# Fitting an antibody to a bacterial toxin PIN domain

Let's begin with a phenylalanine. It sits on a helix of our target, a bacterial toxin PIN domain, and offers an aromatic ring for a binder to lean on. Nearby, a helical stretch presents a second phenylalanine and small alanines, bordered by lysines and a glutamate.

Here is the target: MKYLLDTNICIYFLNQNEKIVNKINKTSAADLAVSIISLAELQFGAFNSQKIKNNSKKITAFQEALEIITLTPAITEKYASIKAELHKTGQPVDDFDLLIGATAIVYDLILVTNNQQHFARMKEVQLENWLE

And here is our starting antibody Fv: VH: DVQLQESGPSLVKPSQTLSLTCSVTGDSISRGEWSWIRKFPGNRLEYMGFVDESGSTLYNPSLKSRISITRDTSKNQYYLDLNSVTTEDTATYYCANLKKAYWGQGTLVTVSA VL: DIVLTQSPATLSVTPGNSVSLSCRASQSIDMFLHWYQQKSHESPRLLIKYVLKPMSGIPSRFSGSGSGTDFTLSINSVETEDFGMYFCQQSKGDPITFGGGTKLEIK

The predicted pose of the binder on its target:
């Protein structure tokens, strides 16, 4: 595994964005992963939509196509360490972003995101933007 | 291991009903979707339909007036009836569960006078 | 019905070379595209589900790509056991449909 896709990149893929689809098609499926946190956000989007059955079916197919990384004690420890440091310096980051970033750090993955500012305060995370 | 086994006649006369049985071992047909698929001479595959865990069916519209798929959960079997067959129904018939990737070995049924 | 068009109908290849098999859907099927292999006198074998995911035991030389309407099965360094029929199948719409197949044969 080399890459962790953030929630927004997953949404771009599901909506067939040409740049993201092309990048994913050029990448081995064994190198792609998605956090369980991102899966939860995608599932929420499906249940909060006007076409719940159709969108849930899309998310199920996506989940079946890619590796889903669950939370582990190592990830929660990394999350807590970074959150405490950011709290002491008055630089809070959303908990879901912290958990996604911590997953990337623990698994030594490049986090693929179009919202690099969301993760900029997490100095250990390696970032790429596949929309550029 | 899960095994699907088709059984029934290998020869059926035109205008008759083609009847096949799928016997399933190693898994229960009370859950999931249980399908029939056929392969014509020339390697064209056609999805015929399924019966699901509620007993509901979905049939290929090309067959809807002629096809019936039923099940008997106590025997762990499900069935295909195809009415009013013609020589164009000559094919290898497979039972399958596509979501679980289960396939029977297939049985050749010839429709001939 | 959602029509799946496979090309080429026949692909002749020398073992060791790489090939790509095409499947085009008549409308978007998202990621609901699956690839099967069928050798002579055998049942179809699911190779790759949901465009990308190889089934357990499938050699790494098999890979899938695509989204929406255009899909590809790639076989790097074809081996002699790879010859046979290859089918795509969609599960987005009802009824489920298969492509017409590509025969992979020795050159």
């Amino acid at each position: 595994m080399k890459y962790l896709l953030d929630t927004n990149i997953c949404i771009y893929f599901l909506n067939q964005n040409e740049k993201i689809v092309n990048k994913i098609n050029k990448t081995s499926a064994a190198d792609l992963a998605v956090s369980i946190i991102s899966l939860a956000e995608l599932q929420f989007g499906a249940f909060n939509s006007q076409k719940i059955k159709n969108n849930s079916k899309k998310i199920t197919a996506f989940q079946e196509a890619l590796e889903i990384i669950t939370l582990t004690p190592a990830i929660t420890e990394k999350y807590a360490s970074i959150k405490a440091e950011l709290h002491k310096t008055g630089q809070p980051v959303d908990d879901f972003d912290l958990l996604i970033g911590a997953t990337a750090i623990v698994y030594d993955l490049i986090l693929v995101t179009n919202n690099q500012q969301h993760f900029a305060r997490m100095k250990e995370v390696q970032l790429e933007n596949w929309l550029e | 291991d899960v095994q699907l086994q088709e059984s029934g006649p290998s020869l059926v006369k035109p205008s008759q009903t083609l009847s096949l049985t799928c016997s399933v071992t190693g898994d229960s047909i009370s859950r999931g979707e249980w399908s029939w698929i056929r392969k014509f001479p020339g390697n064209r595959l056609e999805y015929m339909g399924f019966v699901d865990e509620s007993g509901s069916t979905l049939y290929n519209p090309s067959l809807k007036s002629r096809i019936s798929i039923t099940r008997d959960t106590s025997k762990n079997q499900y069935y295909l009836d195809l009415n009013s067959v013609t020589t164009e129904d000559t094919a290898t018939y497979y039972c399958a569960n596509l979501k679980k990737a289960y396939w029977g070995q297939g049985t050749l049924v010839t429709v001939s006078a | 019905d959602i029509v799946l068009t496979q090309s080429p109908a026949t692909l002749s290849v020398t073992p060791g070379n790489s090939v790509s098999l095409s499947c085009r859907a008549s409308q978007s099927i998202d990621m609901f595209l699956h690839w099967y292999q069928q050798k002579s006198h055998e049942s179809p074998r699911l190779l790759i589900k949901y465009v990308l995911k190889p089934m357990s035991g499938i050699p790494s030389r098999f890979s899938g790509s695509g989204s929406g309407t255009d899909f590809t099965l790639s076989i790097n360094s074809v081996e002699t056991e790879d010859f046979g029929m290859y089918f795509c199948q969609q599960s987005k719409g009802d009824p489920i449909t298969f492509g017409g197949g590509t025969k992979l044969e020795i050159k």

Every structure and binding effect I describe is computed, with nothing measured. Residues are numbered sequentially along each chain, without an antibody numbering scheme.

The starting interface uses light-chain CDR-L1, CDR-L2 and neighbouring framework, with no notable heavy-chain contact. Our phenylalanine, target Phe13, meets light-chain Met31. This design is our first running best.

## 1. Light-chain Ser28→Tyr, Asp30→Glu, Phe32→Tyr and Leu52→Phe

In CDR-L1, Ser28 grazes target Gln16, Asp30 rests against target Lys58, and Phe32 covers target Lys57 and Ala61. In CDR-L2, Leu52 skims target Ile24, Ala29, Ala65 and Leu66. Where these four mutations are made, predicted affinity drops steeply. No reliable bound arrangement emerges. Every side chain grows, so crowding is plausible, but we can't single out a culprit.

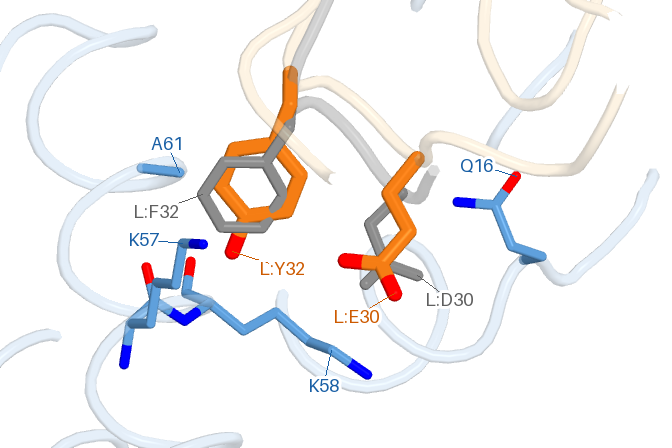
Light-chain Phe32→Tyr and Asp30→Glu, with old side chains gray, new ones orange, and target Gln16, Lys57, Lys58 and Ala61 blue. Dashes in these pictures mark polar contacts in a single prediction; a bond that most other predictions lack is treated as absent in the text.

## 2. Light-chain Met31→Val, Phe32→Tyr, Lys49→Arg and Ser91→Thr

Met31 lies against target Phe13 and Phe62, and Phe32 against target Lys57 and Ala61. Framework Lys49 forms a salt bridge with target Glu64, while CDR-L3's Ser91 brushes target Lys57. The thing to know about this set is that it greatly weakens the modelled interaction. The binder's placement becomes uncertain, so contacts can't tell us which of these modest-looking changes matters.

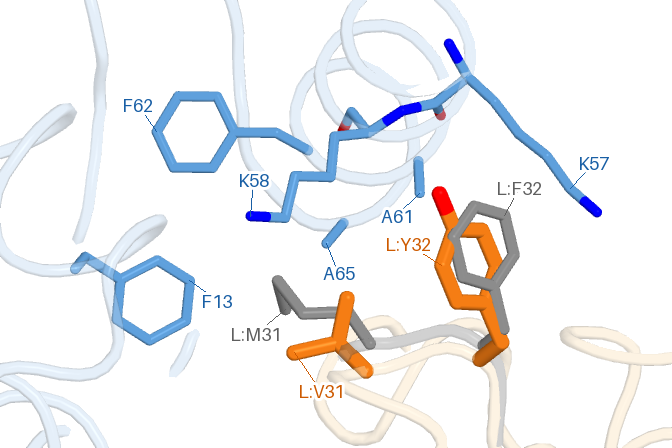
Light-chain Phe32→Tyr and Met31→Val near target Phe13, Lys57, Ala61 and Phe62.

## 3. Light-chain Asp30→Asn

Now a single mutation turns the acid beside target Lys58 into an amide. The predicted interaction made by this variant loses a great deal of strength against the running best, and has no well-defined geometry. Since asparagine is about the same size, I suspect the negative charge matters near that lysine.

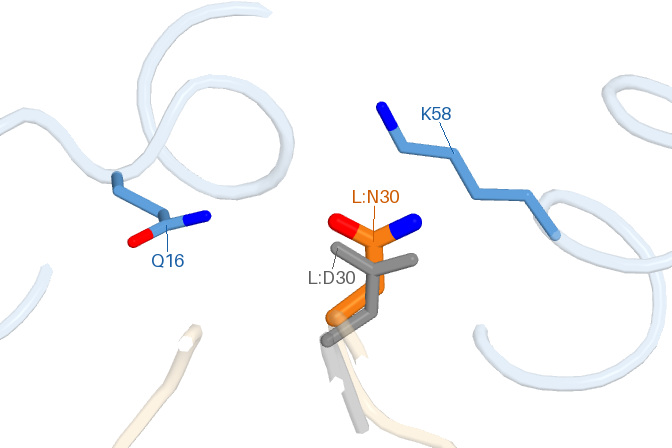
Light-chain Asp30→Asn with target Gln16 and Lys58.

## 4. Light-chain Lys49→Val

This framework lysine pairs with target Glu64. Carrying valine there, the antibody is expected to be a weaker binder than the running best. We get no trustworthy new contacts, but a short, uncharged side chain cannot form a salt bridge, which may explain the loss.

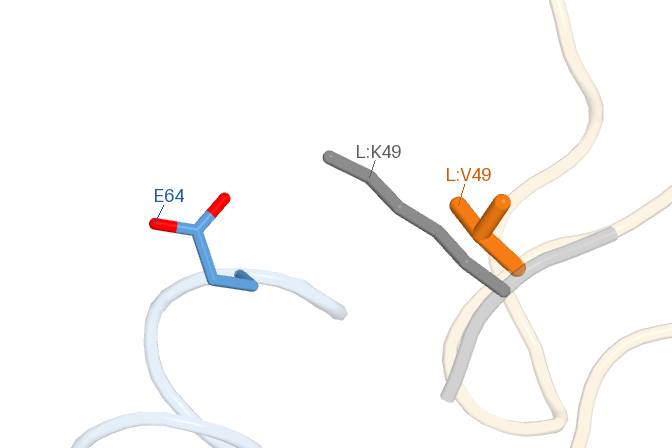
Light-chain Lys49→Val with target Glu64.

## 5. Light-chain Leu52→Ala

Leu52 makes only glancing contact with target Ile24, Ala29, Ala65 and Leu66. Trimming it to alanine appears to impair predicted binding, and leaves the complex poorly defined. Perhaps even loose coverage of that nonpolar patch is worth something.

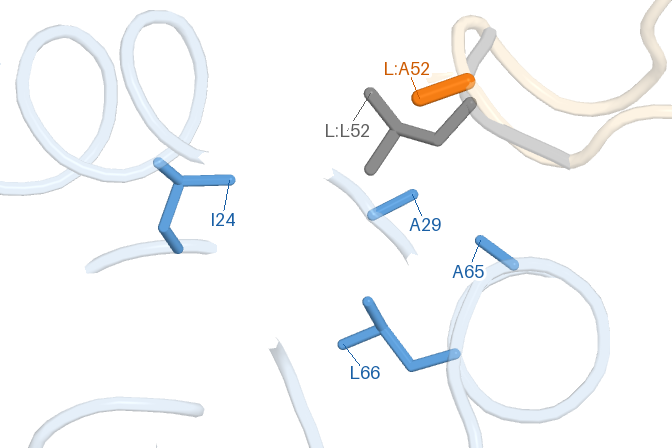
Light-chain Leu52→Ala, overlaid on the earlier design's pose, with target Ile24, Ala29, Ala65 and Leu66.

## 6. Light-chain Asp30→Tyr

We return to the aspartate against target Lys58, this time substituting an aromatic ring. Where this mutation is made, computed affinity slips, with no dependable structure to inspect. Lost charge could again be responsible. Tyrosine costs less than asparagine does, possibly because a ring can lie along a lysine side chain.

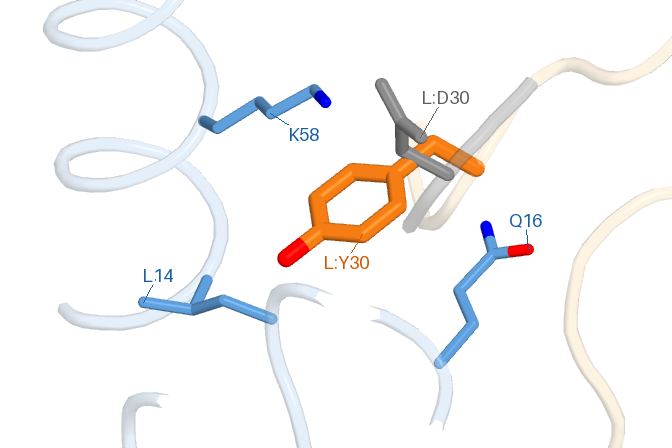
Light-chain Asp30→Tyr with target Leu14, Gln16 and Lys58.

## 7. Light-chain Tyr50→Glu

Tyr50, in CDR-L2, spreads across target Ala61, Glu64 and Ala65. The thing to know about glutamate here is that it severely weakens the predicted interaction. No convincing docking remains. Alanines leave a low, nonpolar surface that suits a ring, so the mutation probably gives up that fit while bringing one acid close to another.

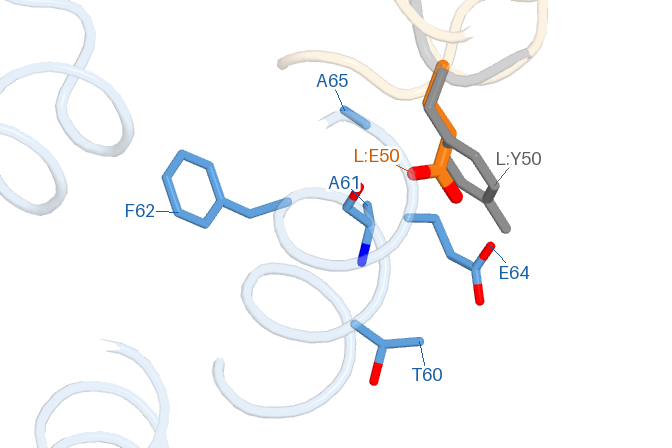
Light-chain Tyr50→Glu, overlaid on the earlier design's pose, with target Ala61, Glu64 and Ala65.

## 8. Light-chain Met31→Ile

Recall that Met31 touches target Phe13 and Phe62. The modelled interaction made by the isoleucine variant roughly keeps the strength of the running best. Isoleucine holds both rings and adds target Ala61, while light-chain Ser91 gains a backbone hydrogen bond to target Lys57. These extra contacts bring no clear benefit, so one hydrophobic residue seems simply to stand in for another. We keep the starting design.

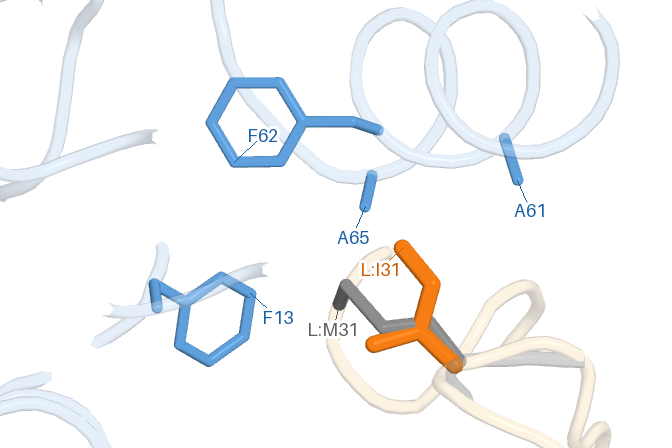
Light-chain Met31→Ile with target Phe13, Ala61, Phe62 and Ala65.

## 9. Light-chain Lys53→Arg

Lys53, in CDR-L2, leans on target Ala65. Carrying arginine, the antibody is predicted to be a stronger binder than the running best. Arginine keeps that contact, hydrogen-bonds to the backbone of target Glu64 and Leu66, and forms a salt bridge with target Glu67. Its broad guanidinium group probably suits the carbonyls exposed where the helix ends. We carry this mutation forward.

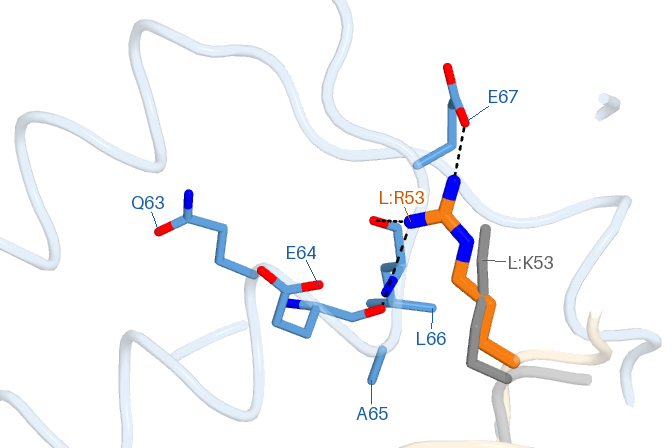
Light-chain Lys53→Arg with target Glu64, Ala65, Leu66 and Glu67.

## 10. Light-chain Lys92→Phe

Over in CDR-L3, Lys92 only just reaches target Lys57. Phenylalanine here appears to improve computed binding. It settles against that lysine and makes a backbone hydrogen bond to it. The likely gain is that two neighbouring positive charges give way to a ring against a hydrocarbon stem. Phe92 joins Arg53 in the running best.

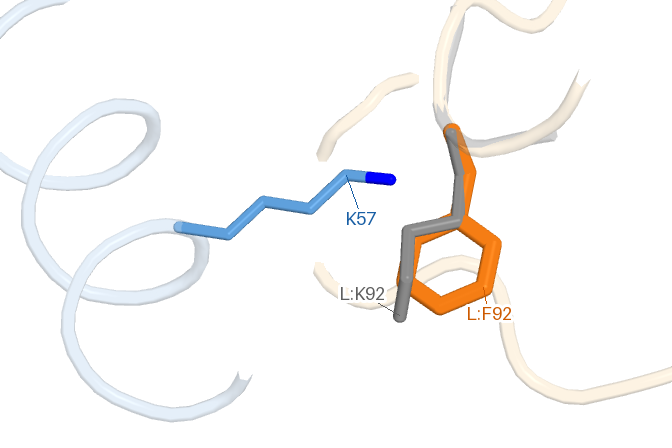
Light-chain Lys92→Phe with target Lys57.

## 11. Light-chain Leu52→Phe

Leu52 now sits loosely among target Phe13, Ile24, Asn25, Ala29, Ala65 and Leu66. Where phenylalanine replaces it, predicted affinity falls sharply. The ring presses on target Phe13 and Ile24, and light-chain Gly66 regains a backbone hydrogen bond to target Asn25, but light-chain Phe92 loses its packing against target Lys57. With these neighbours, the added bulk may shift the whole binder. We leave it behind.

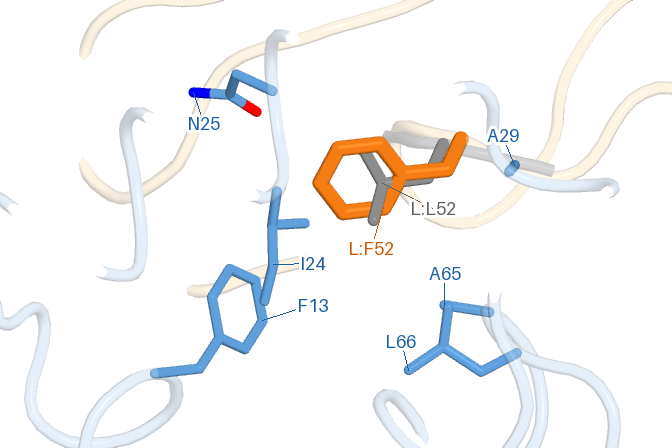
Light-chain Leu52→Phe with target Phe13, Ile24, Asn25 and Ala29.

## 12. Light-chain Ser91→Asp

Ser91 has no consistent target contact in the running best. The thing to know about aspartate here is that it weakens the computed interaction. It scarcely reaches target Lys57 and forms no salt bridge. Again, light-chain Gly66 gains its bond to target Asn25 while light-chain Phe92 stops packing against Lys57. The acid may disturb its neighbour without finding a partner of its own, so serine stays.

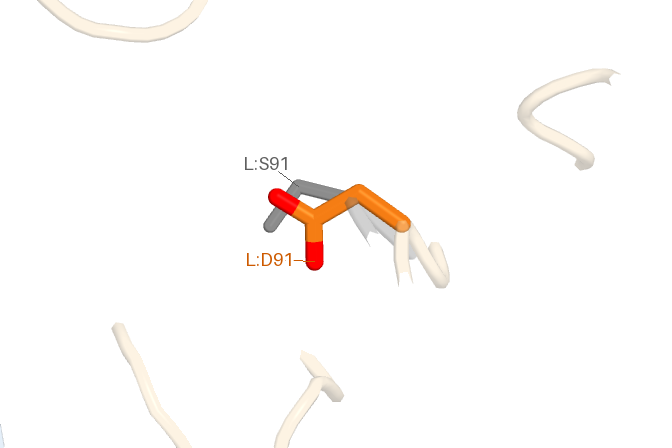
Light-chain Ser91→Asp, with no target residue close enough to draw.

## 13. Light-chain Met31→Leu, Phe32→Trp, Leu52→Phe and Phe92→Leu

At this point Met31 touches target Phe13, Phe32 covers target Lys57 and Ala61, Leu52 skims its patch, and Phe92 holds target Lys57. The predicted interaction made by this variant gains strength over the running best.

Leu31 reaches target Phe13, Ala61 and Phe62. Trp32 spans target Lys57, Thr60 and Ala61 and hydrogen-bonds to that lysine's backbone. Phe52 meets target Phe13 and Ala29, while Leu92 stays against target Lys57 without the backbone bond. In the light-chain framework, Gly66 bonds to target Asn25, Ser67 touches target Phe13 and bonds to target Gln16, and Lys49 loses its salt bridge.

Notice that Phe52, so costly alone, is accommodated here. Its companions may let the binder sit differently, though none can claim individual credit. All four go forward.

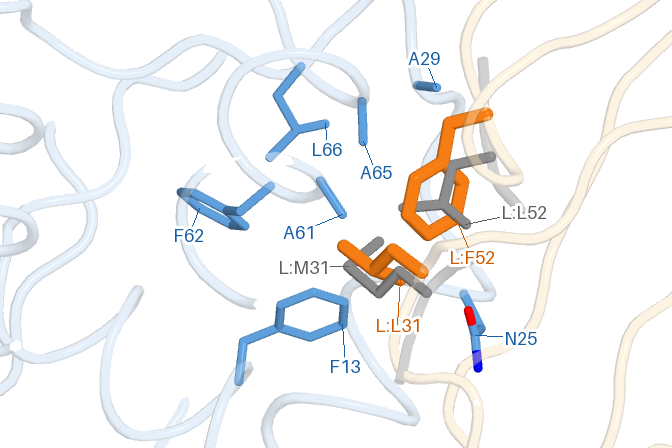
Light-chain Leu52→Phe and Met31→Leu with target Phe13, Ala29, Ala61 and Phe62.

## 14. Light-chain Asp30→Tyr, Tyr50→Pro, Phe52→Tyr and Leu92→Tyr

Asp30 and Leu92 contact target Lys58 and Lys57, respectively. Tyr50 covers target Ala61, Glu64 and Ala65, and Phe52 meets target Phe13 and Ala29. Carrying these mutations, the antibody is expected to be a far weaker binder than the running best. Its position on the target is unresolved. Earlier variants make positions 30 and 50 suspects, and proline could distort CDR-L2, but we can't separate the effects. We keep none of them.

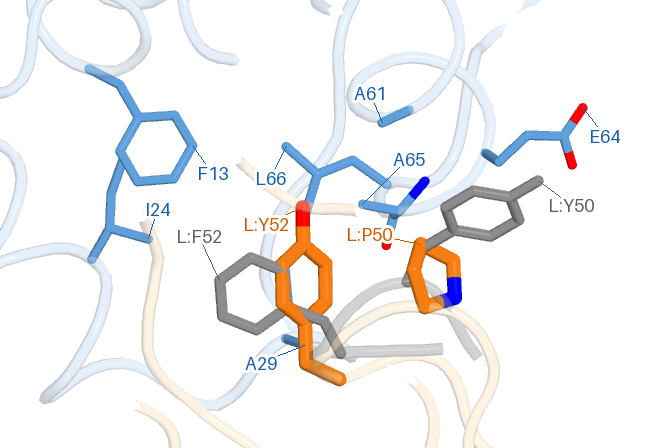
Light-chain Phe52→Tyr and Tyr50→Pro, overlaid on the earlier design's pose, with target Phe13, Ala29, Ala61, Glu64 and Ala65.

## 15. Light-chain Leu31→Met, Trp32→Phe, Phe52→Leu and Arg53→Lys

Here four starting residues return. Leu31 and Phe52 currently share target Phe13, while Trp32 bonds to the target backbone at Lys57, and Arg53 at Glu64 and Leu66. Reverting them appears to impair modelled binding badly.

Those hydrogen bonds vanish, leaving Lys53 against target Ala65. Met31 loses target Ala61, Phe32 loses target Thr60, Leu52 sits loosely again, and light-chain Ser67 lets go. Light-chain Lys49 recovers its salt bridge and Leu92 gains a backbone bond to target Lys57, apparently too little compensation. The running best stands.

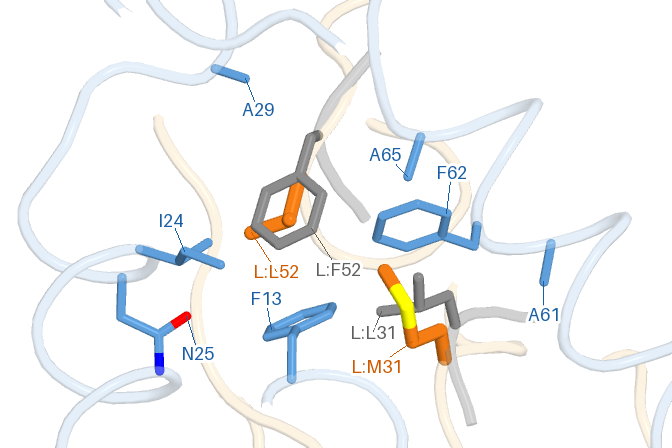
Light-chain Phe52→Leu and Leu31→Met with target Phe13, Ala29, Ala61 and Phe62.

## What this target wants

The overall best is variant 13, predicted to bind far better than the start, with a confidently modelled interface. It carries light-chain Met31→Leu, Phe32→Trp, Leu52→Phe, Lys53→Arg and Lys92→Leu.

Here is its sequence: VH: DVQLQESGPSLVKPSQTLSLTCSVTGDSISRGEWSWIRKFPGNRLEYMGFVDESGSTLYNPSLKSRISITRDTSKNQYYLDLNSVTTEDTATYYCANLKKAYWGQGTLVTVSA VL: DIVLTQSPATLSVTPGNSVSLSCRASQSIDLWLHWYQQKSHESPRLLIKYVFRPMSGIPSRFSGSGSGTDFTLSINSVETEDFGMYFCQQSLGDPITFGGGTKLEIK

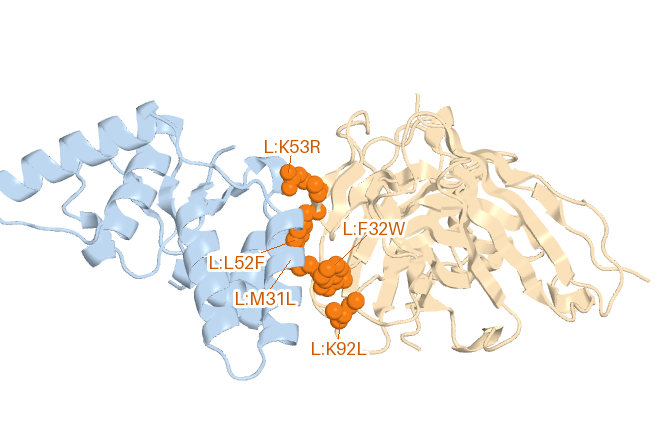
The final complex, with the target pale blue, the binder pale orange, and side chains that differ from the start as orange spheres.

The predictions favor a nonpolar light-chain surface edged with hydrogen bonds. They favor a hydrophobic residue at light-chain 31 against target Phe13 and Phe62, and aromatic rings at light-chain 32 and 50 around target Ala61. At the edges, they prefer light-chain Asp30 beside target Lys58, Arg53 reaching the target backbone at the helix end, and a nonpolar residue at 92 against target Lys57. Light-chain framework residues 65 to 67 complete the interface at target Asn25, Phe13 and Gln16.

They argue against removing the charge at light-chain 30, placing acids at 50 or 91, or shrinking 52 to alanine. Valine at light-chain 49 is also disfavored in the starting design, although the final one manages without that salt bridge. And they favor light-chain Phe52 only in company, here with Leu31, Trp32 and Leu92, so judge added bulk together with the residues that must fit around it.